The target was a cyclophilin TM1367-like domain-containing protein, possibly a single domain of it, and the binder was a nanobody (VHH).

Target sequence: MKIRIKFPIGSIEGELNDSDTAKAIYESLPIKARANTWGKEIYFGIPVFKDEENAEAIVNLGDIGYWPPGHALCLFFGPTPVSKGNEIRPASPVNIVGKFNVDLNLLEKVTDGMDITIEKA

Starting nanobody: EVQLLESGGGEVQPGGSLRLSCAASGFTGEYEWESWYRQAPGKQREWVSTITRDGKTYYAESVKGRFTISRDNAKNTLYLQMSSLRAEDTAVYYCAKRVALSGSGTIEVLDYWGQGTLVTVKP

The site on the target centred on three stretches: Pro30 to Gly39, mostly strand; Tyr43 to Asp51, running from strand into loop; and Tyr66 to Ala72, including a short helical turn. Residues are numbered sequentially along each chain, not by an antibody scheme. All structures and outcomes came from computational prediction, with nothing measured in an assay. Each step made substitutions in the parent, the best nanobody up to that point.

## Step 1: p.Thr57Ile

Binder Thr57, in CDR2, had no stable contact with the target. The isoleucine variant was predicted to roughly match the parent and was not kept. Ile57 also stayed off the target, which probably explains why losing the hydroxyl mattered little.

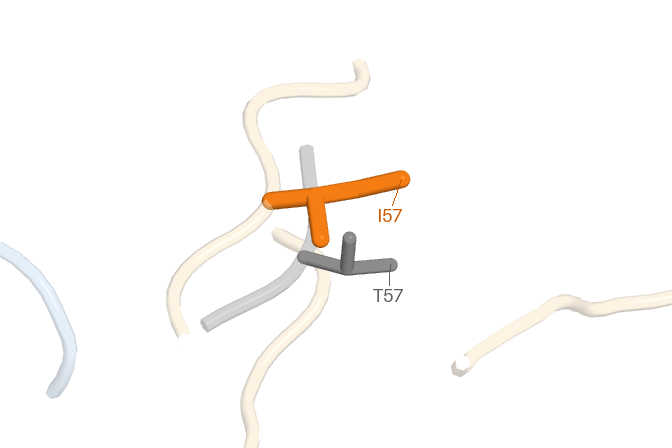
Close-up of p.Thr57Ile, with the old side chain gray and the new one orange; target residues, blue when shown, are too distant to be drawn. The close-ups each come from a single predicted structure, whose polar contacts are dashed; the text goes by what most predictions agree on, which may be fewer bonds.

## Step 2: p.Lys56Arg

Lys56 in CDR2 formed a salt bridge with target Asp51. Predicted binding after the substitution was about the same, and the parent stood. Arg56 made the same bridge, suggesting that either positive side chain served.

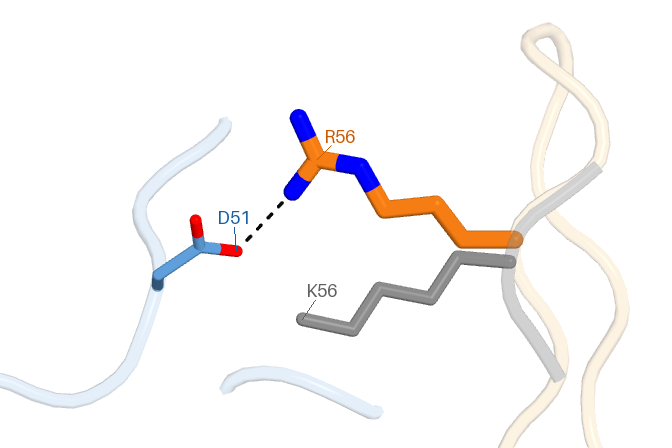
p.Lys56Arg beside target Asp51.

## Step 3: p.Trp33Ser, p.Gly105Ser, p.Thr106Ile

Trp33 in CDR1 lay against target Gly70 and His71 and hydrogen-bonded to the Gly70 backbone. In CDR3, Gly105 grazed target Pro30, and Thr106 rested on Pro30, Ile31 and Lys32. The substitutions left an about equally good binder in the prediction and were not kept.

Ser33 lost contact and binder Thr50 left target Pro69, while Ser105 and Ile106 preserved their predecessors' contacts. Small gains and losses may have cancelled.

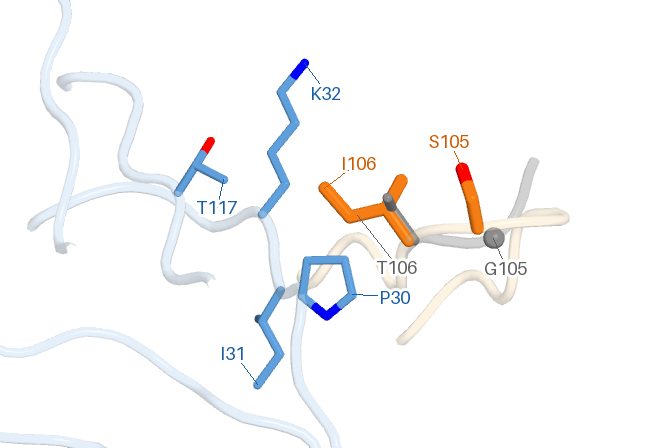
p.Thr106Ile and p.Gly105Ser with target Pro30, Ile31, Lys32 and Thr117.

## Step 4: p.Ile107Leu

Ile107 in CDR3 touched target Pro47 and formed backbone hydrogen bonds with Pro30 and Lys32. Set against the parent, the variant was inferior in computed binding and was dropped. Leu107 kept these contacts except the Pro30 bond. Isoleucine branches close to the backbone and favors an extended chain, which may suit pairing with the target strand.

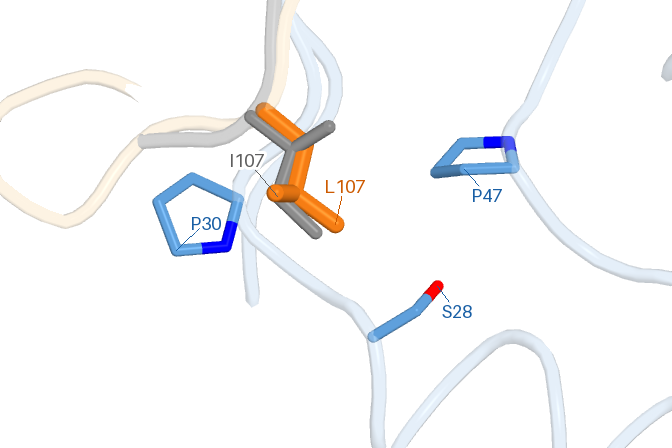
p.Ile107Leu with target Ser28, Pro30 and Pro47.

## Step 5: p.Glu32Asp, p.Gly105Ser, p.Thr106Ile

Glu32 in CDR1 leaned on target Phe49, while binder Gly105 and Thr106 lay along the target's Pro30 to Lys32 stretch. The variant was expected to bind more strongly and became the parent.

All three new residues touched the same partners as before, so the contacts did not explain the gain. The shorter Asp32 may have helped, but no variant isolated it.

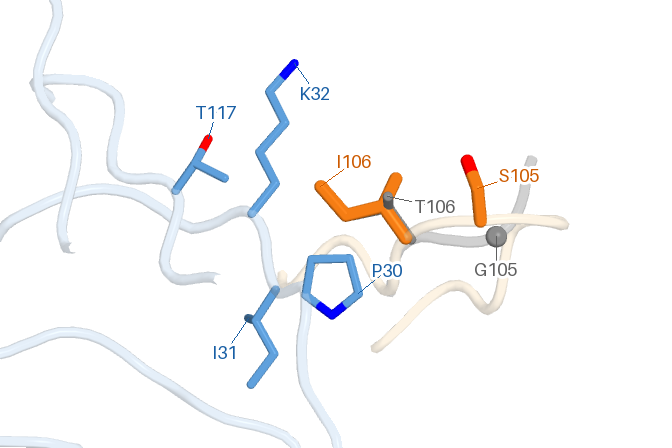
p.Thr106Ile and p.Gly105Ser beside target Pro30, Ile31, Lys32 and Thr117.

## Step 6: p.Thr52Arg

Thr52 in CDR2 touched only target His71. With arginine, predicted affinity rose, and the substitution was carried forward.

Arg52 hydrogen-bonded to the backbone of target Lys50 and Pro68, formed a salt bridge with Asp51 and lay against Pro69 and His71. Its length and hydrogen-bond donors probably let it link two stretches of the site. This apparently outweighed the loss of hydrogen bonds from binder Thr50 and Ile107 to target Pro69 and Pro30, respectively.

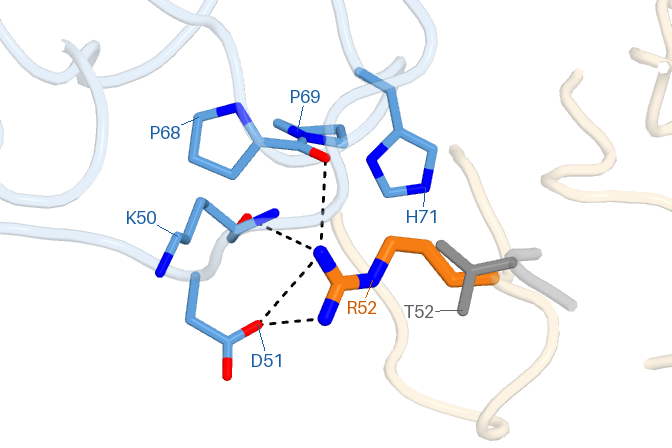
p.Thr52Arg among target Lys50, Asp51, Pro68, Pro69 and His71.

## Step 7: p.Tyr58Lys, p.Ile106Gln, p.Ile107Trp

Tyr58 in CDR2 covered target Pro68 and Pro69 and hydrogen-bonded to target Glu52. Binder Ile106 touched target Pro30 and Lys32, and Ile107 touched Pro47. This set was predicted to underperform the parent by a wide margin and was discarded.

Lys58 retained only Pro69 and Gln106 only Pro30, although Trp107 gained contacts. Loss of the tyrosine ring was a plausible cause, but the three effects could not be separated.

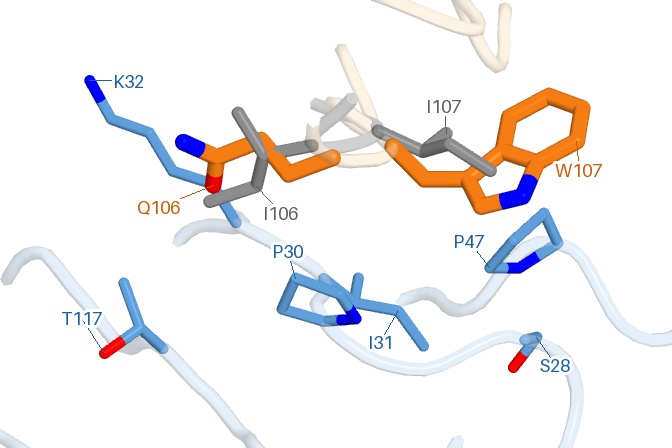
p.Ile107Trp and p.Ile106Gln with target Ser28, Pro30, Ile31, Lys32 and Pro47.

## Step 8: p.Ile106Thr

Binder Ile106, resting on target Pro30 and Lys32, was returned to threonine. Modelled binding was essentially unchanged, and isoleucine stayed. Thr106 made no lasting contact, suggesting that packing by this side chain contributed little.

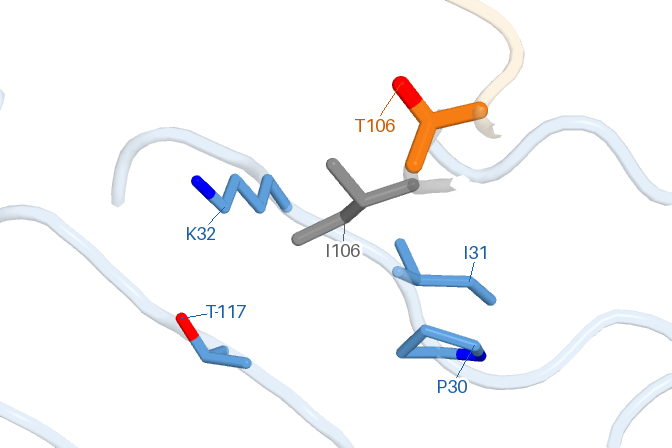
p.Ile106Thr near target Pro30, Ile31, Lys32 and Thr117.

## Step 9: p.Arg98Gln

Arg98 in CDR3 lay over target Gly45 and hydrogen-bonded to the backbone of Ile46, Gly70 and His71. The substitution left a far weaker predicted binder and was rejected. Gln98 had no stable target contact. Shorter and uncharged, it probably could not reach and hold the same backbone carbonyls.

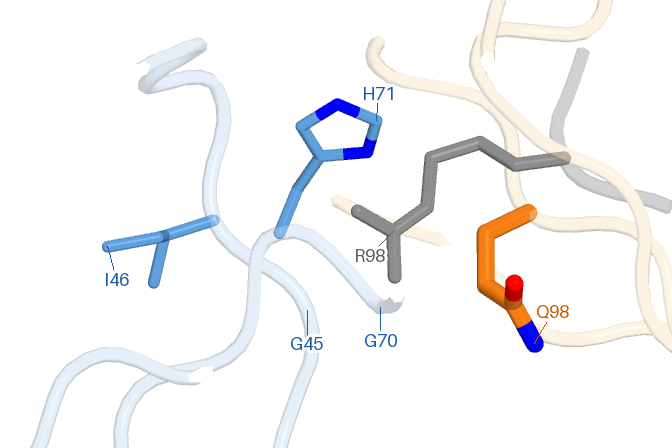
p.Arg98Gln with target Gly45, Ile46, Gly70 and His71.

## Step 10: p.Trp33Ser

Binder Trp33 still contacted target Gly70 and His71. Compared with the parent, the serine variant was superior in computed binding and replaced it.

Ser33 hydrogen-bonded to target His71. Binder Arg52, Arg98 and Ala100 gained packing against target Phe49, His71 and Pro47, respectively, although Arg52 lost its Asp51 salt bridge. Removing the bulky indole may have let the arginines settle. That would fit the neutral result of step 3, which lacked Arg52, though the backgrounds also differed at binder position 32.

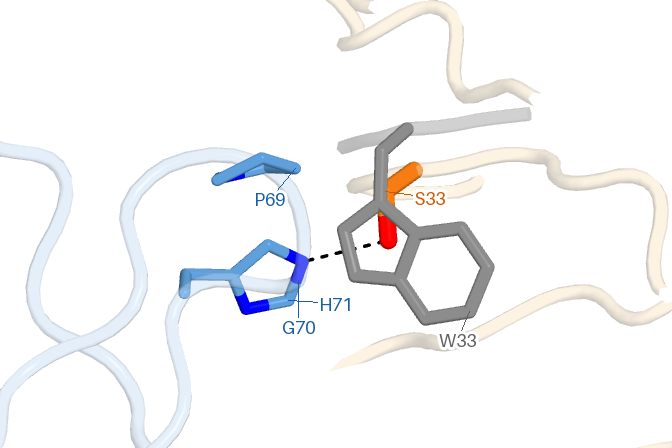
p.Trp33Ser beside target Pro69, Gly70 and His71.

## Step 11: p.Ser33Trp, p.Arg52Ile, p.Arg98Phe

Binder Ser33 bonded to target His71; Arg52 engaged target Phe49, Lys50 and Pro68; and Arg98 engaged target Gly45, Gly70 and His71. The variant was expected to bind far more weakly and was not kept.

Trp33 lay against Gly45, Phe49 and His71, but Ile52 touched only His71 and Phe98 lost contact. Hydrophobic packing apparently could not replace the arginines' bonds to the target backbone.

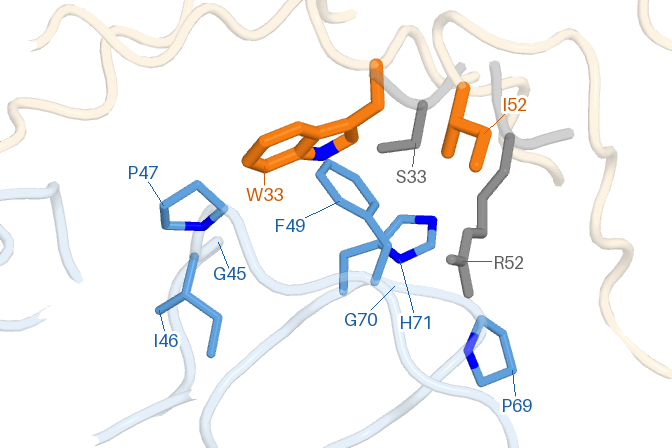
p.Ser33Trp and p.Arg52Ile with target residues including Gly45, Phe49 and His71.

## Step 12: p.Asp32Gly, p.Ser33Asn, p.Tyr58Arg

Binder Asp32 touched target Phe49, Ser33 bonded to His71, and Tyr58 covered Pro68 and Pro69. With these substitutions, predicted affinity fell sharply, and the parent stood.

Gly32 lost Phe49 and Arg58 lost Pro68, while binder Arg52 gave up its bonds to the target backbone. A new hydrogen bond from Asn33 to Pro69 and a restored bridge from Arg52 to target Asp51 evidently did not compensate. No single substitution could be blamed.

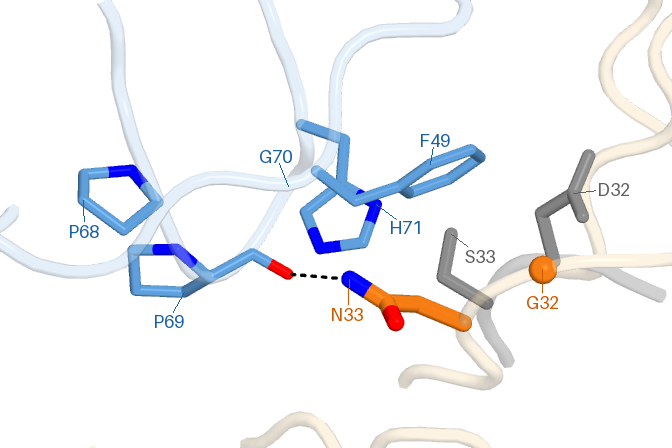
p.Ser33Asn and p.Asp32Gly with target Phe49 and Pro68 to His71.

## Step 13: p.Tyr58Glu

Binder Tyr58, lying across target Pro68 and Pro69, was changed alone. The variant was predicted to fall far short of the parent and was dropped.

Glu58 touched only Pro69, and binder Ser33 lost its bond to target His71. Aromatic rings pack well against proline, and a flexible, charged side chain probably offered no equivalent surface. Repulsion from target Asp51 may also have contributed.

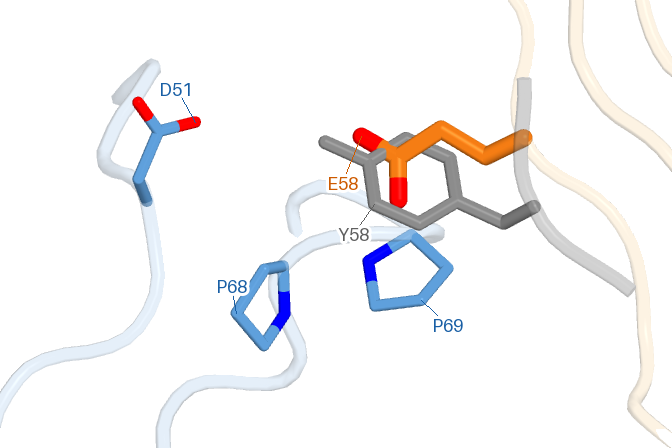
p.Tyr58Glu near target Asp51, Pro68 and Pro69.

## Step 14: p.Arg52Leu, p.Ile106Leu, p.Asp111Ser

Binder Arg52 linked target Phe49, Lys50 and Pro68. In CDR3, Ile106 lay along target Pro30 to Lys32, and Asp111 brushed Arg34 and Asn36. Modelled binding after the substitutions was much weaker, and none was kept.

Leu52 reached only target His71, Leu106 lost Ile31, and Ser111 had no stable contact. Binder Glu108 also lost a salt bridge to Arg34. Leucine's lack of side-chain donors at position 52 was a likely, though unisolated, cause.

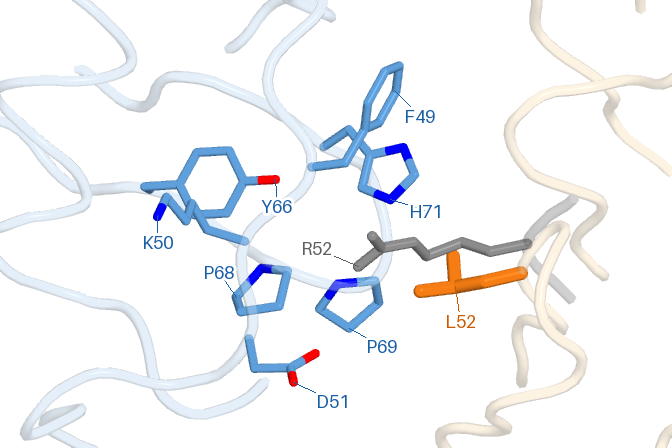
p.Arg52Leu with target residues including Phe49, Lys50, Pro68 and His71.

## Step 15: p.Arg52Ser, p.Tyr58Phe, p.Glu108Asp

Binder Arg52 bonded to target Lys50 and Pro68, Tyr58 covered the proline pair, and Glu108 in CDR3 contacted target Lys32 and Arg34. The substitutions left a much weaker binder in the prediction and were rejected.

Asp108 preserved both contacts, but Ser52 only grazed target His71 and Phe58 lost Pro68. The CDR2 changes were therefore the likelier cause, though the value of the tyrosine hydroxyl remained unresolved.

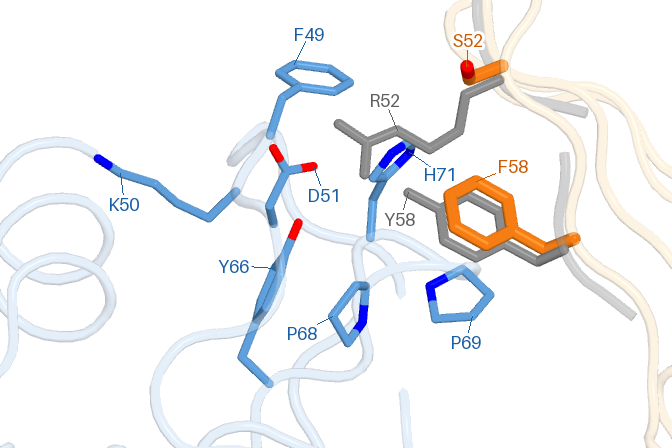
p.Arg52Ser and p.Tyr58Phe with target residues including Lys50, Pro68, Pro69 and His71.

## Step 16: p.Thr50Glu, p.Tyr58Leu, p.Ile107Arg

Thr50 in CDR2 touched target Pro69, Tyr58 covered both prolines, and Ile107 engaged target Lys32 and Pro47. Against the parent, the variant was far inferior in computed binding and was discarded.

Glu50 bonded to target His71, and Arg107 added contacts with Ser28 and Pro30. However, Leu58 lost Pro68, and binder Arg52 lost target Phe49 and Lys50. A disturbed CDR2 fit may have outweighed the additions.

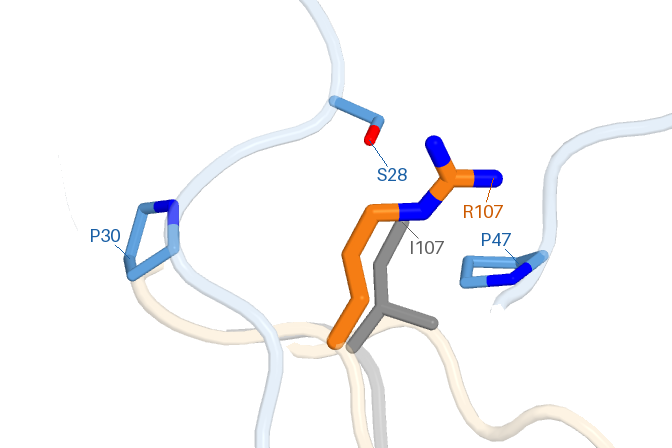
p.Ile107Arg with target Ser28, Pro30 and Pro47.

## Step 17: p.Arg98His

Binder Arg98 lay against target Gly45 and His71 and bonded to the Gly70 backbone. Far weaker binding was expected of the histidine variant, which was not kept. His98 scarcely reached Gly70, and binder Ser33 and Arg52 each lost a hydrogen bond. Like glutamine, histidine probably lacked the necessary length and steady positive charge.

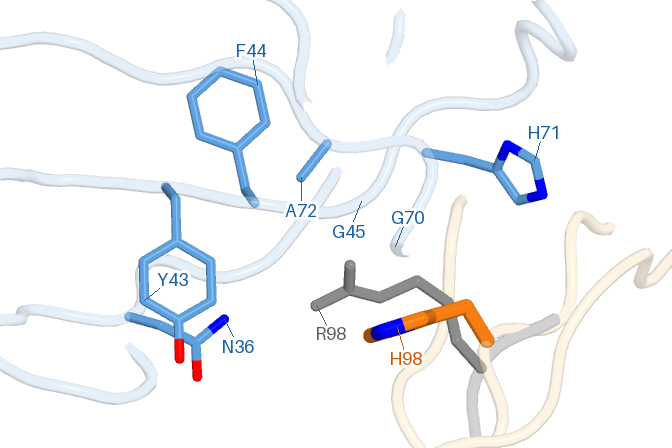
p.Arg98His with target residues including Gly45, Gly70 and His71.

## Step 18: p.Arg52Ile

Binder Arg52 rested on target Phe49 and bonded to the Lys50 and Pro68 backbone. With isoleucine, predicted affinity fell steeply, and the parent stood. Ile52 touched only target His71, and binder Ser33, Arg98 and Ala100 also lost contacts. Arginine thus appeared both to supply hydrogen bonds and to support neighbouring contacts.

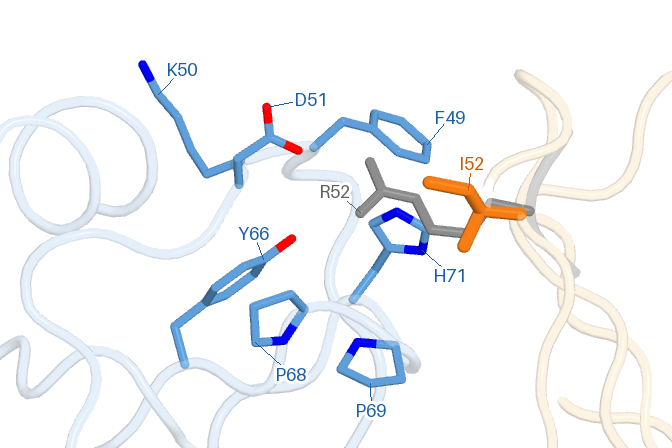
p.Arg52Ile with target residues including Phe49, Lys50, Pro68 and His71.

## Final design

The best design came from step 10 and was predicted to bind far better than the start, with a confidently modelled interface. It carried p.Glu32Asp, p.Trp33Ser, p.Thr52Arg, p.Gly105Ser and p.Thr106Ile.

Final sequence: EVQLLESGGGEVQPGGSLRLSCAASGFTGEYDSESWYRQAPGKQREWVSTIRRDGKTYYAESVKGRFTISRDNAKNTLYLQMSSLRAEDTAVYYCAKRVALSGSSIIEVLDYWGQGTLVTVKP

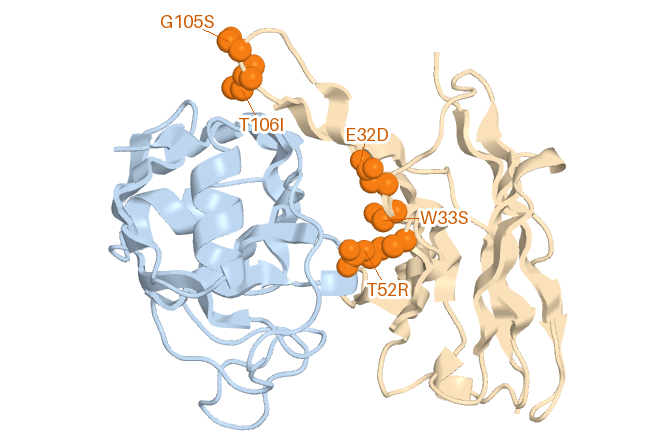
The final complex, with the target pale blue, the binder pale orange and side chains that differ from the start as orange spheres.

## What the predictions favored

The predictions favored arginine at binder positions 52 and 98, where long side chains donated hydrogen bonds to the target backbone at Lys50, Pro68 and Gly70. Alongside them, they preferred a small, polar Ser33 at target His71 and Tyr58 across target Pro68 and Pro69. In CDR3, Ile107 and Val109 paired with the backbone of target Lys32, and isoleucine at 107 outperformed leucine. Framework Gln44 and Trp47 contacted target Trp38 and Trp67, respectively, but were never varied. Binder positions 56, 57 and 106 tolerated the single substitutions tried.

The changes to avoid were shorter or hydrophobic replacements for either arginine, and loss of Tyr58, most clearly to an acidic residue. Every variant containing one was predicted to bind far more weakly, even when it gained contacts elsewhere.